Designing a minibinder for a bacterial DUF7793 protein

This site posed a problem of mixed chemistry. Leucine, valine and aromatic side chains, which favor burial, lay right beside positively charged arginines, which need water or a polar partner. A binder had to cover the first kind without stranding the second.

The target was a bacterial DUF7793 domain-containing protein, possibly a single domain of it, with this sequence: MENEQTSRVAKLWLGDDGIVRIIHVLGAEVTLEDAQETMAGYLKINQGKRRPLFIDTKTMKSMSRETRQYYAGAEAAKVASAAAIIIGTPVSRVLGNFYLGLSNPHLPSRLFSSGDEALEWLKGYLE

The starting design was a 68-residue minibinder: SAVREAQEDALDYLLFPISAPISVLERVLRRLQDAKDFSDPADYSPYGDLAELIDVMRERIAEEKAKQ

Folding the sequences together gives this model.
Amino acid sequence: MENEQTSRVAKLWLGDDGIVRIIHVLGAEVTLEDAQETMAGYLKINQGKRRPLFIDTKTMKSMSRETRQYYAGAEAAKVASAAAIIIGTPVSRVLGNFYLGLSNPHLPSRLFSSGDEALEWLKGYLE
Amino acid sequence: SAVREAQEDALDYLLFPISAPISVLERVLRRLQDAKDFSDPADYSPYGDLAELIDVMRERIAEEKAKQ
């Protein structure tokens, strides 16, 4: 039974809690094409359900603007119920507000510094 | 717009600060300051005060300088 996938930039798996983890490789410089490949992998493991996404970017070198917009965009919203983006820097109110305003997400989206807090938030978006 | 592009650049570097030299961060900060001083506030993101983004960027630059 397939519940794990790998893309050029990330490992993905469906957790026992129904949340899909997307963990980026160390030093990844993620392009839009990379994000699209990763989401194609997600579709192979989501079992036909819109799942909350735990997107760990702590070990990434960069996430391009196009990648950020893609994970916040309409295509992601069709297949996922929420997106938590875990970053390696502190999340302030100001940073969070600008993230939302400039990304204009089509699905519930939020930045986190703590993976545990992200998972707790994502539980609210299980089907 | 030039204001929106400066806000977008600042966001990108604040999310992933190790991707840019201090001189690049300082140039983005100058663009934000110019935007605050000389642009129509209607060009700003509705989710944040540009002065607050400038403050966060200054703190980030100061942190990077302290590492050197």

Every structure and outcome here came from computation, and no binding was measured in an experiment.

In the starting model, the binder's first helix ran along the site. Its acidic E5, E8, D9 and D12 formed salt bridges with the target's R65, and E8 and D12 also reached R68. Its L11, L14 and L15 met a nonpolar surface including the target's L95, F98, Y99 and L102. The following loop lay near target M60 to M63, while the third and fourth helices touched target V94, F98 and G101. Each round made substitutions in the best design so far, the incumbent, and was judged against it.

Round 1. L11F together with E52Q was predicted to diminish binding. In the binder's first helix, L11 had rested against target R68, F98, Y99 and L102; in the fourth, E52 had touched target V94 and formed a salt bridge with R93. The variant had no reliable pose. An oversized ring or the missing charge could have been responsible, and both substitutions were dropped.

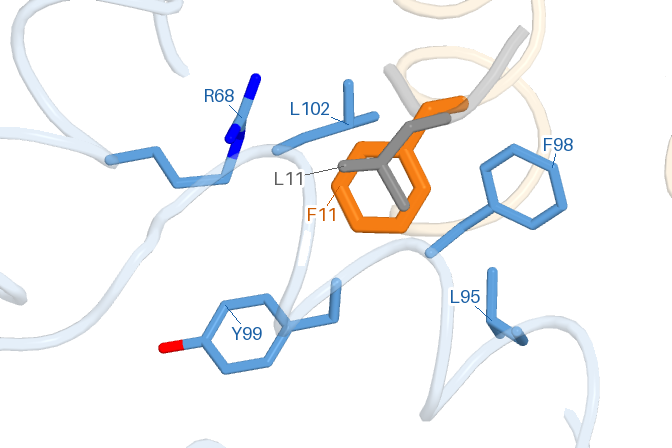
L11F beside target R68, L95, F98, Y99 and L102, with the old side chain gray, the new one orange and the target's residues blue. The close-ups each come from a single predicted structure, whose polar contacts are dashed; a bond that most other predictions lack is treated as absent in the text.

Round 2. L14Q, in the first helix, was predicted to be deleterious. Leucine had lain against the target's L95, and with glutamine the complex could not be placed with confidence. A polar amide was probably a poor partner for a hydrocarbon side chain. The incumbent stayed.

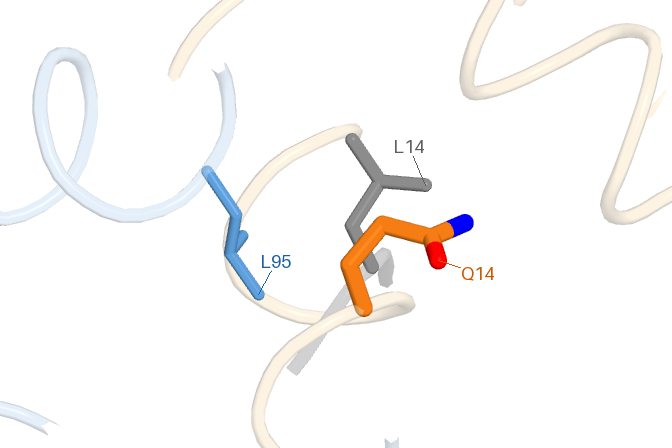
L14Q next to the target's L95.

Round 3. P17F, in the loop after the first helix, was predicted to boost binding and was carried forward. Proline had touched target T89, whereas phenylalanine lay against S62. The neighboring binder residue F16 exchanged target S62 for R68 and I85, binder D12 settled against R65, and binder L15 left I87. The benefit may have come from a reseated loop as much as from the new ring.

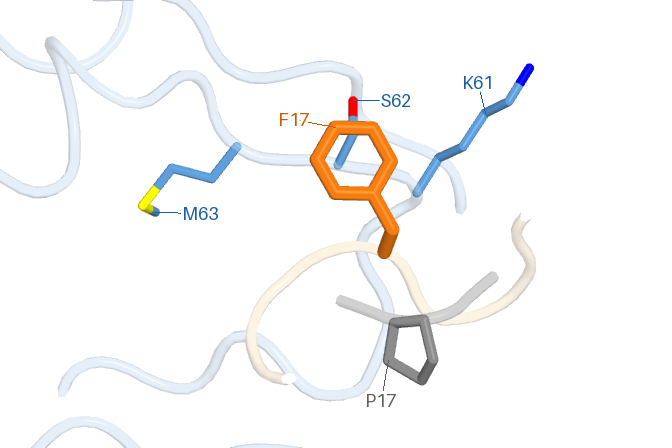
P17F near target K61, S62 and M63, with the old binder laid onto the new pose.

Round 4. With E52F, predicted binding diminished sharply, and the substitution was discarded. In the incumbent, binder E52 touched target V94 but no longer showed its salt bridge. A ring might seem a natural partner for valine, yet no dependable pose emerged. Perhaps this spot lacked room for it, or needed a polar tip facing water.

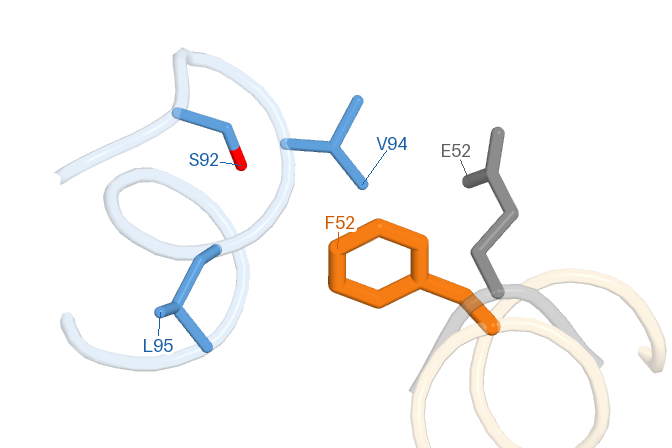
E52F alongside target S92, V94 and L95.

Round 5. E52D and L53H, neighbors in the fourth helix, were predicted to be strongly deleterious and were not kept. The shorter aspartate hardly reached target V94, while histidine still met F98, as leucine had, but with a more polar surface. Binder A10 and L14 moved onto F98, and the contacts gained in round 3 with target R65 and I85 disappeared. Either substitution could have caused the shift.

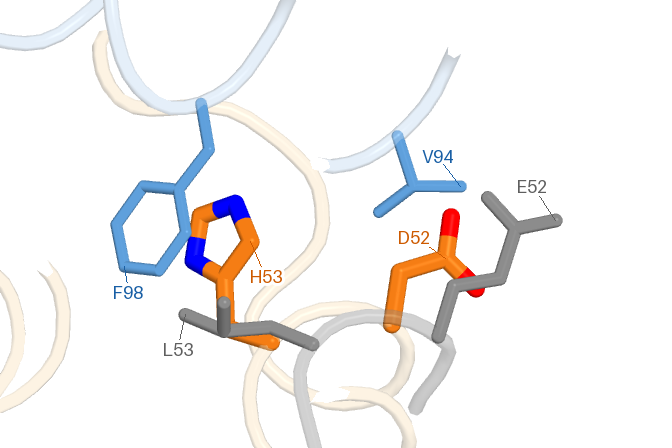
L53H and E52D with the target's V94 and F98.

Round 6. Combining D12E with S45D was predicted to diminish binding greatly. Binder D12 had formed salt bridges with target R65 and R68, and S45, in the third helix, had touched target F98. No trustworthy pose remained. Glutamate may have overshot the arginines, or the new aspartate may have been unwelcome beside an aromatic ring. Neither was adopted.

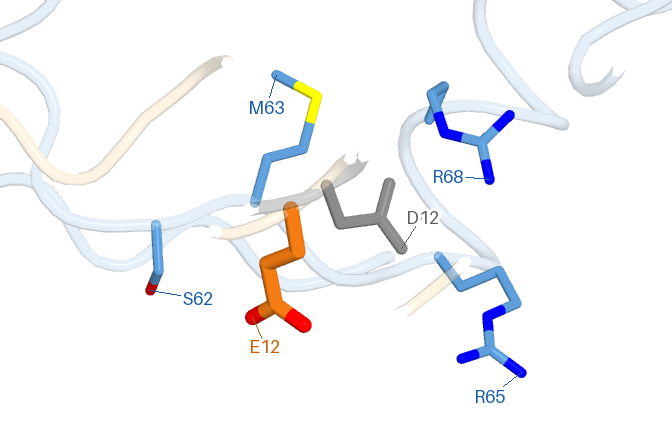
D12E near target S62, M63, R65 and R68.

Round 7. L11M with D12E was likewise predicted to be highly deleterious, leaving the incumbent in place. These first-helix positions had covered the target's F98, Y99 and L102 and paired with its arginines, and again the variant's pose was uncertain. D12E was common to both rounds, which suggested that length mattered as well as charge, but it was never tried alone.

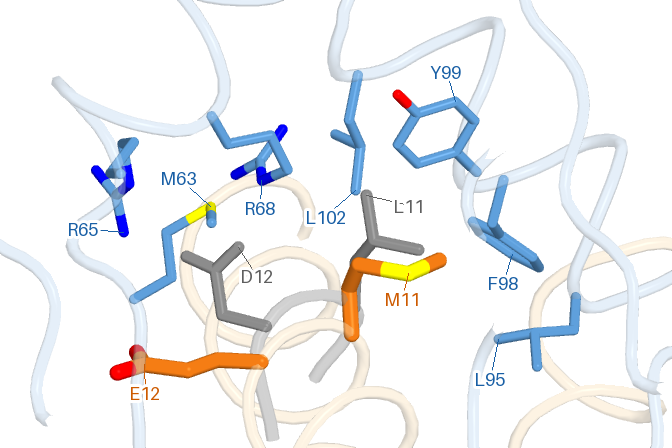
L11M and D12E among target M63, R65, R68, L95, F98, Y99 and L102.

Round 8. D49V brought a large drop in predicted binding and was rejected. Binder D49, in the loop before the fourth helix, had only grazed target F98, and the valine variant had no reliable pose. So faint a contact did not explain the result. Aspartate often stabilizes turns and helix starts, so its role may have been structural.

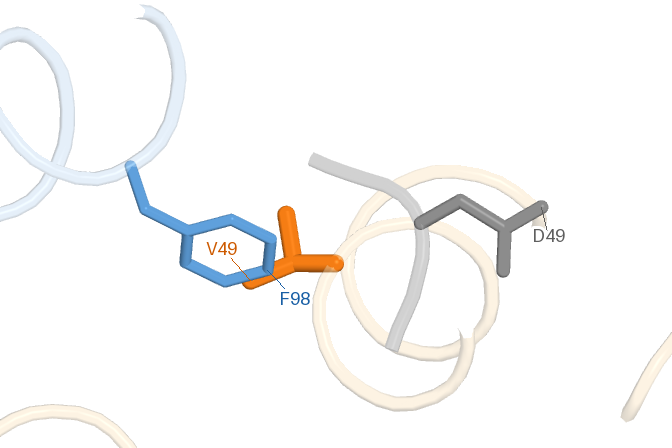
D49V near the target's F98, with the variant laid onto the earlier design's pose.

Round 9. L11I and I18P were together predicted to be beneficial, and both entered the incumbent. Isoleucine kept target F98 and Y99 but gave up R68 and L102. In the loop, I18 had rested on target T59 and M60, while proline merely brushed K61 and T89. Binder F16 gained a backbone-to-backbone hydrogen bond with target M63 and traded T57 and I85 for I87 and Y99, and binder E8 lost its salt bridge to R65. Proline may have stiffened the loop in a useful shape, though the credit could not be divided.

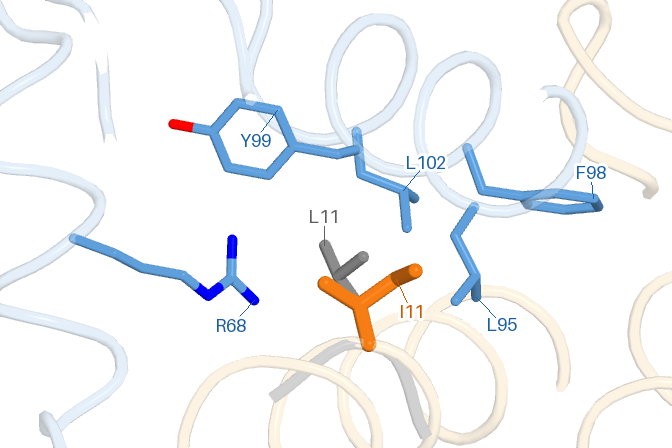
L11I facing target R68, L95, F98, Y99 and L102.

Round 10. Q7M, in the first helix, boosted predicted binding and was retained. Methionine touched the same target residues as glutamine, F98 and L102, so the likely gain was a nonpolar side chain replacing an amide on a greasy surface. Nearby, binder I11 reached target R68 and binder L15 reached Y99, while binder F16 left I87.

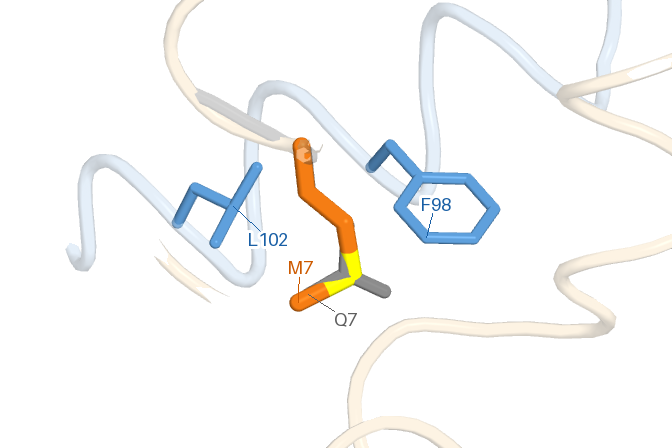
Q7M against the target's F98 and L102.

Round 11. The reverse kind of exchange, L15Q, was predicted to be severely deleterious and was abandoned. At the end of the first helix, leucine had nestled among target L95, Y99 and L111. Glutamine kept Y99 and L111 but lost L95, and binder I11 and F16 both came away from Y99. Burying an amide here probably cost it its hydrogen bonds to water and disturbed its neighbors.

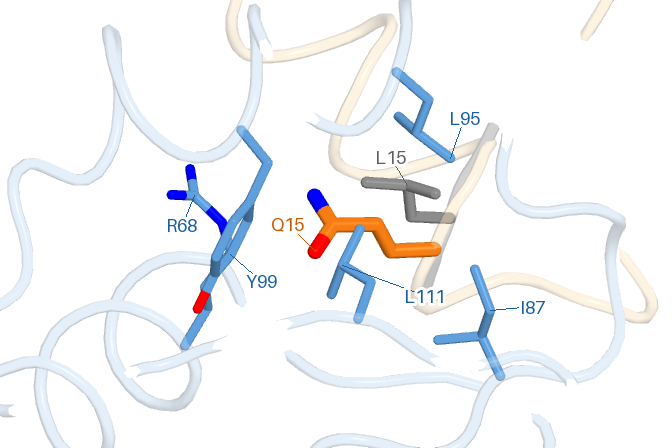
L15Q amid target R68, I87, L95, Y99 and L111.

Round 12. D9N with D12L was predicted to diminish binding substantially, so the incumbent stood. Both binder aspartates had formed salt bridges with target R65, and D12 also with R68. Asparagine scarcely reached R65, leucine only skimmed target M63, and binder I11 lost R68. Removing the charges likely left the arginines poorly compensated, though each substitution's share was unknown.

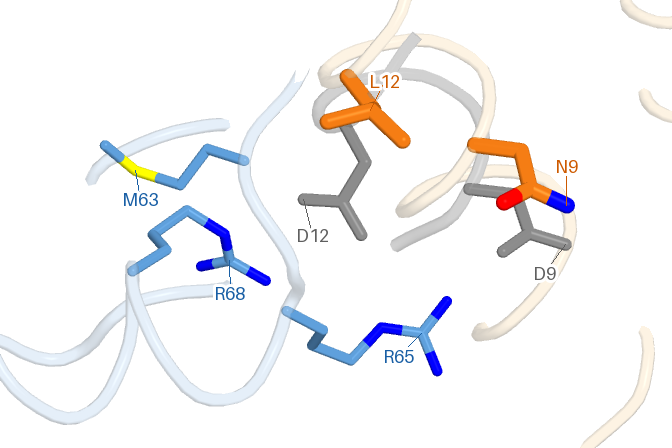
D12L and D9N by the target's M63, R65 and R68.

Round 13. For I11M, the predicted effect was deleterious, and isoleucine stayed. In the incumbent it touched target R68, F98, Y99 and L102; methionine kept all but F98. Binder E8 recovered its salt bridge to target R65, while binder F17 lost touch with K61. A compact, branched side chain seemed to fit here better than a long, flexible one.

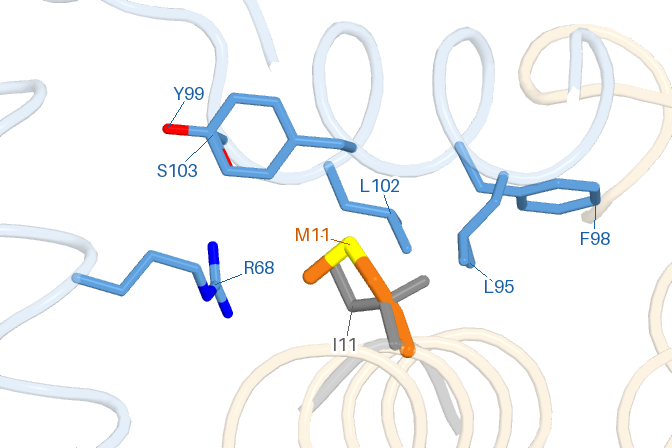
I11M surrounded by target R68, L95, F98, Y99, L102 and S103.

Round 14. A20P, in a binder loop, and K36L, in the second helix, were predicted to boost binding and were carried forward. Neither position had a lasting contact with the target, before or after. Binder F17 even lost target K61, and binder V56 lost V94, so the contacts offered no explanation. An effect on the binder's own fold was possible.

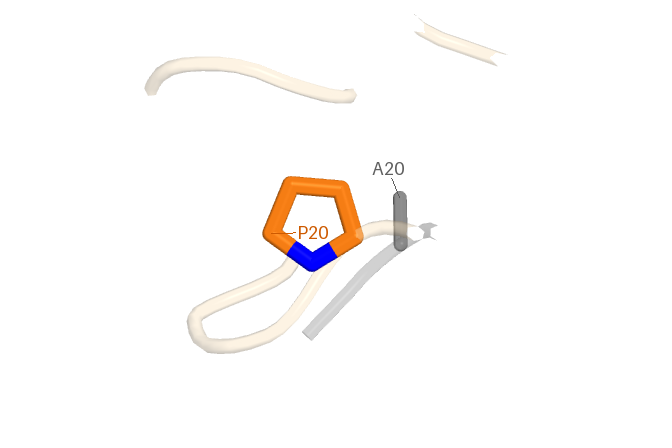
A20P, with no target residue close enough to be drawn.

Round 15. F17L with L50A was predicted to be markedly deleterious and was set aside. The binder's ring had lain on target S62, whereas leucine only grazed K61 and S62. Position 50, in the fourth helix, hardly touched target F98 in either form. The first helix also loosened, with R4 no longer resting on target L102 and I11 losing R68 and Y99. Either smaller side chain might have withdrawn support from it.

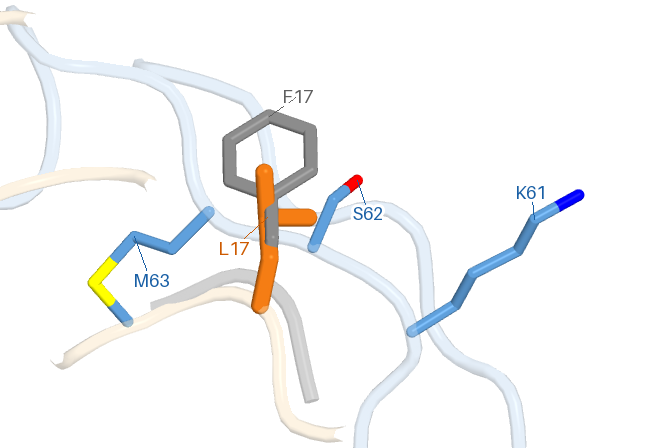
F17L beside the target's K61, S62 and M63.

Round 16. Pairing L14V with F17L diminished predicted binding steeply, and neither was kept. Valine still touched target L95, as leucine had, but L17 again made only glancing contact. Binder F16 lost its backbone hydrogen bond to target M63, and binder I11 lost R68 and L102. The two rounds with F17L suggested that the ring helped seat the loop, although neither isolated it.

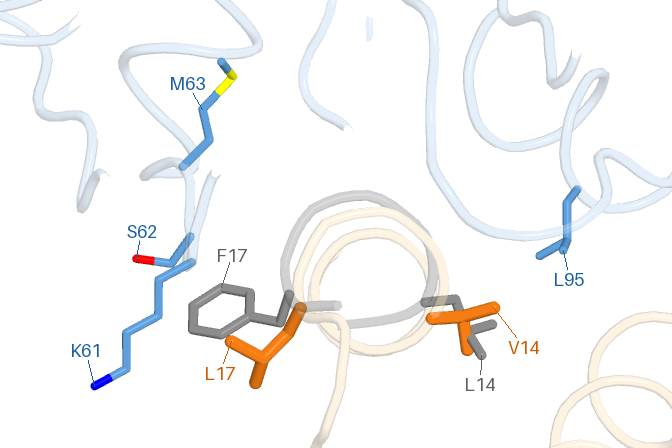
L14V and F17L with target K61, S62, M63 and L95.

The best design overall came from round 14 and carried Q7M, L11I, P17F, I18P, A20P and K36L. Its interface was modelled with confidence, and it was predicted to bind far better than the start.

Its sequence was: SAVREAMEDAIDYLLFFPSPPISVLERVLRRLQDALDFSDPADYSPYGDLAELIDVMRERIAEEKAKQ

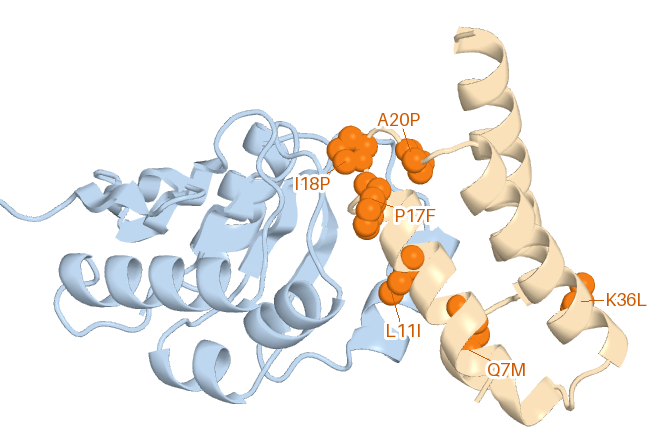
The final complex, with the target pale blue, the binder pale orange and the side chains that differ from the start shown as orange spheres.

So what did this target want? The predictions favored nonpolar side chains over its L95, F98, Y99 and L102: methionine at binder position 7, a branched aliphatic at 11, and leucines at 14 and 15, with Y47 and L53 also covering target F98. They favored acids facing target R65 and R68, notably aspartates at binder positions 9 and 12, alongside E5 and E8. In the binder's loop, they favored an aromatic at 17, with F16 hydrogen-bonded to the target's M63 backbone and followed by proline at 18.

They disfavored glutamine on the nonpolar surface, methionine at binder position 11, valine in place of D49 and a ring in place of E52. With less certainty, since these came only in pairs, they also argued against neutralizing the binder's aspartates at 9 and 12, lengthening D12 or shrinking F17.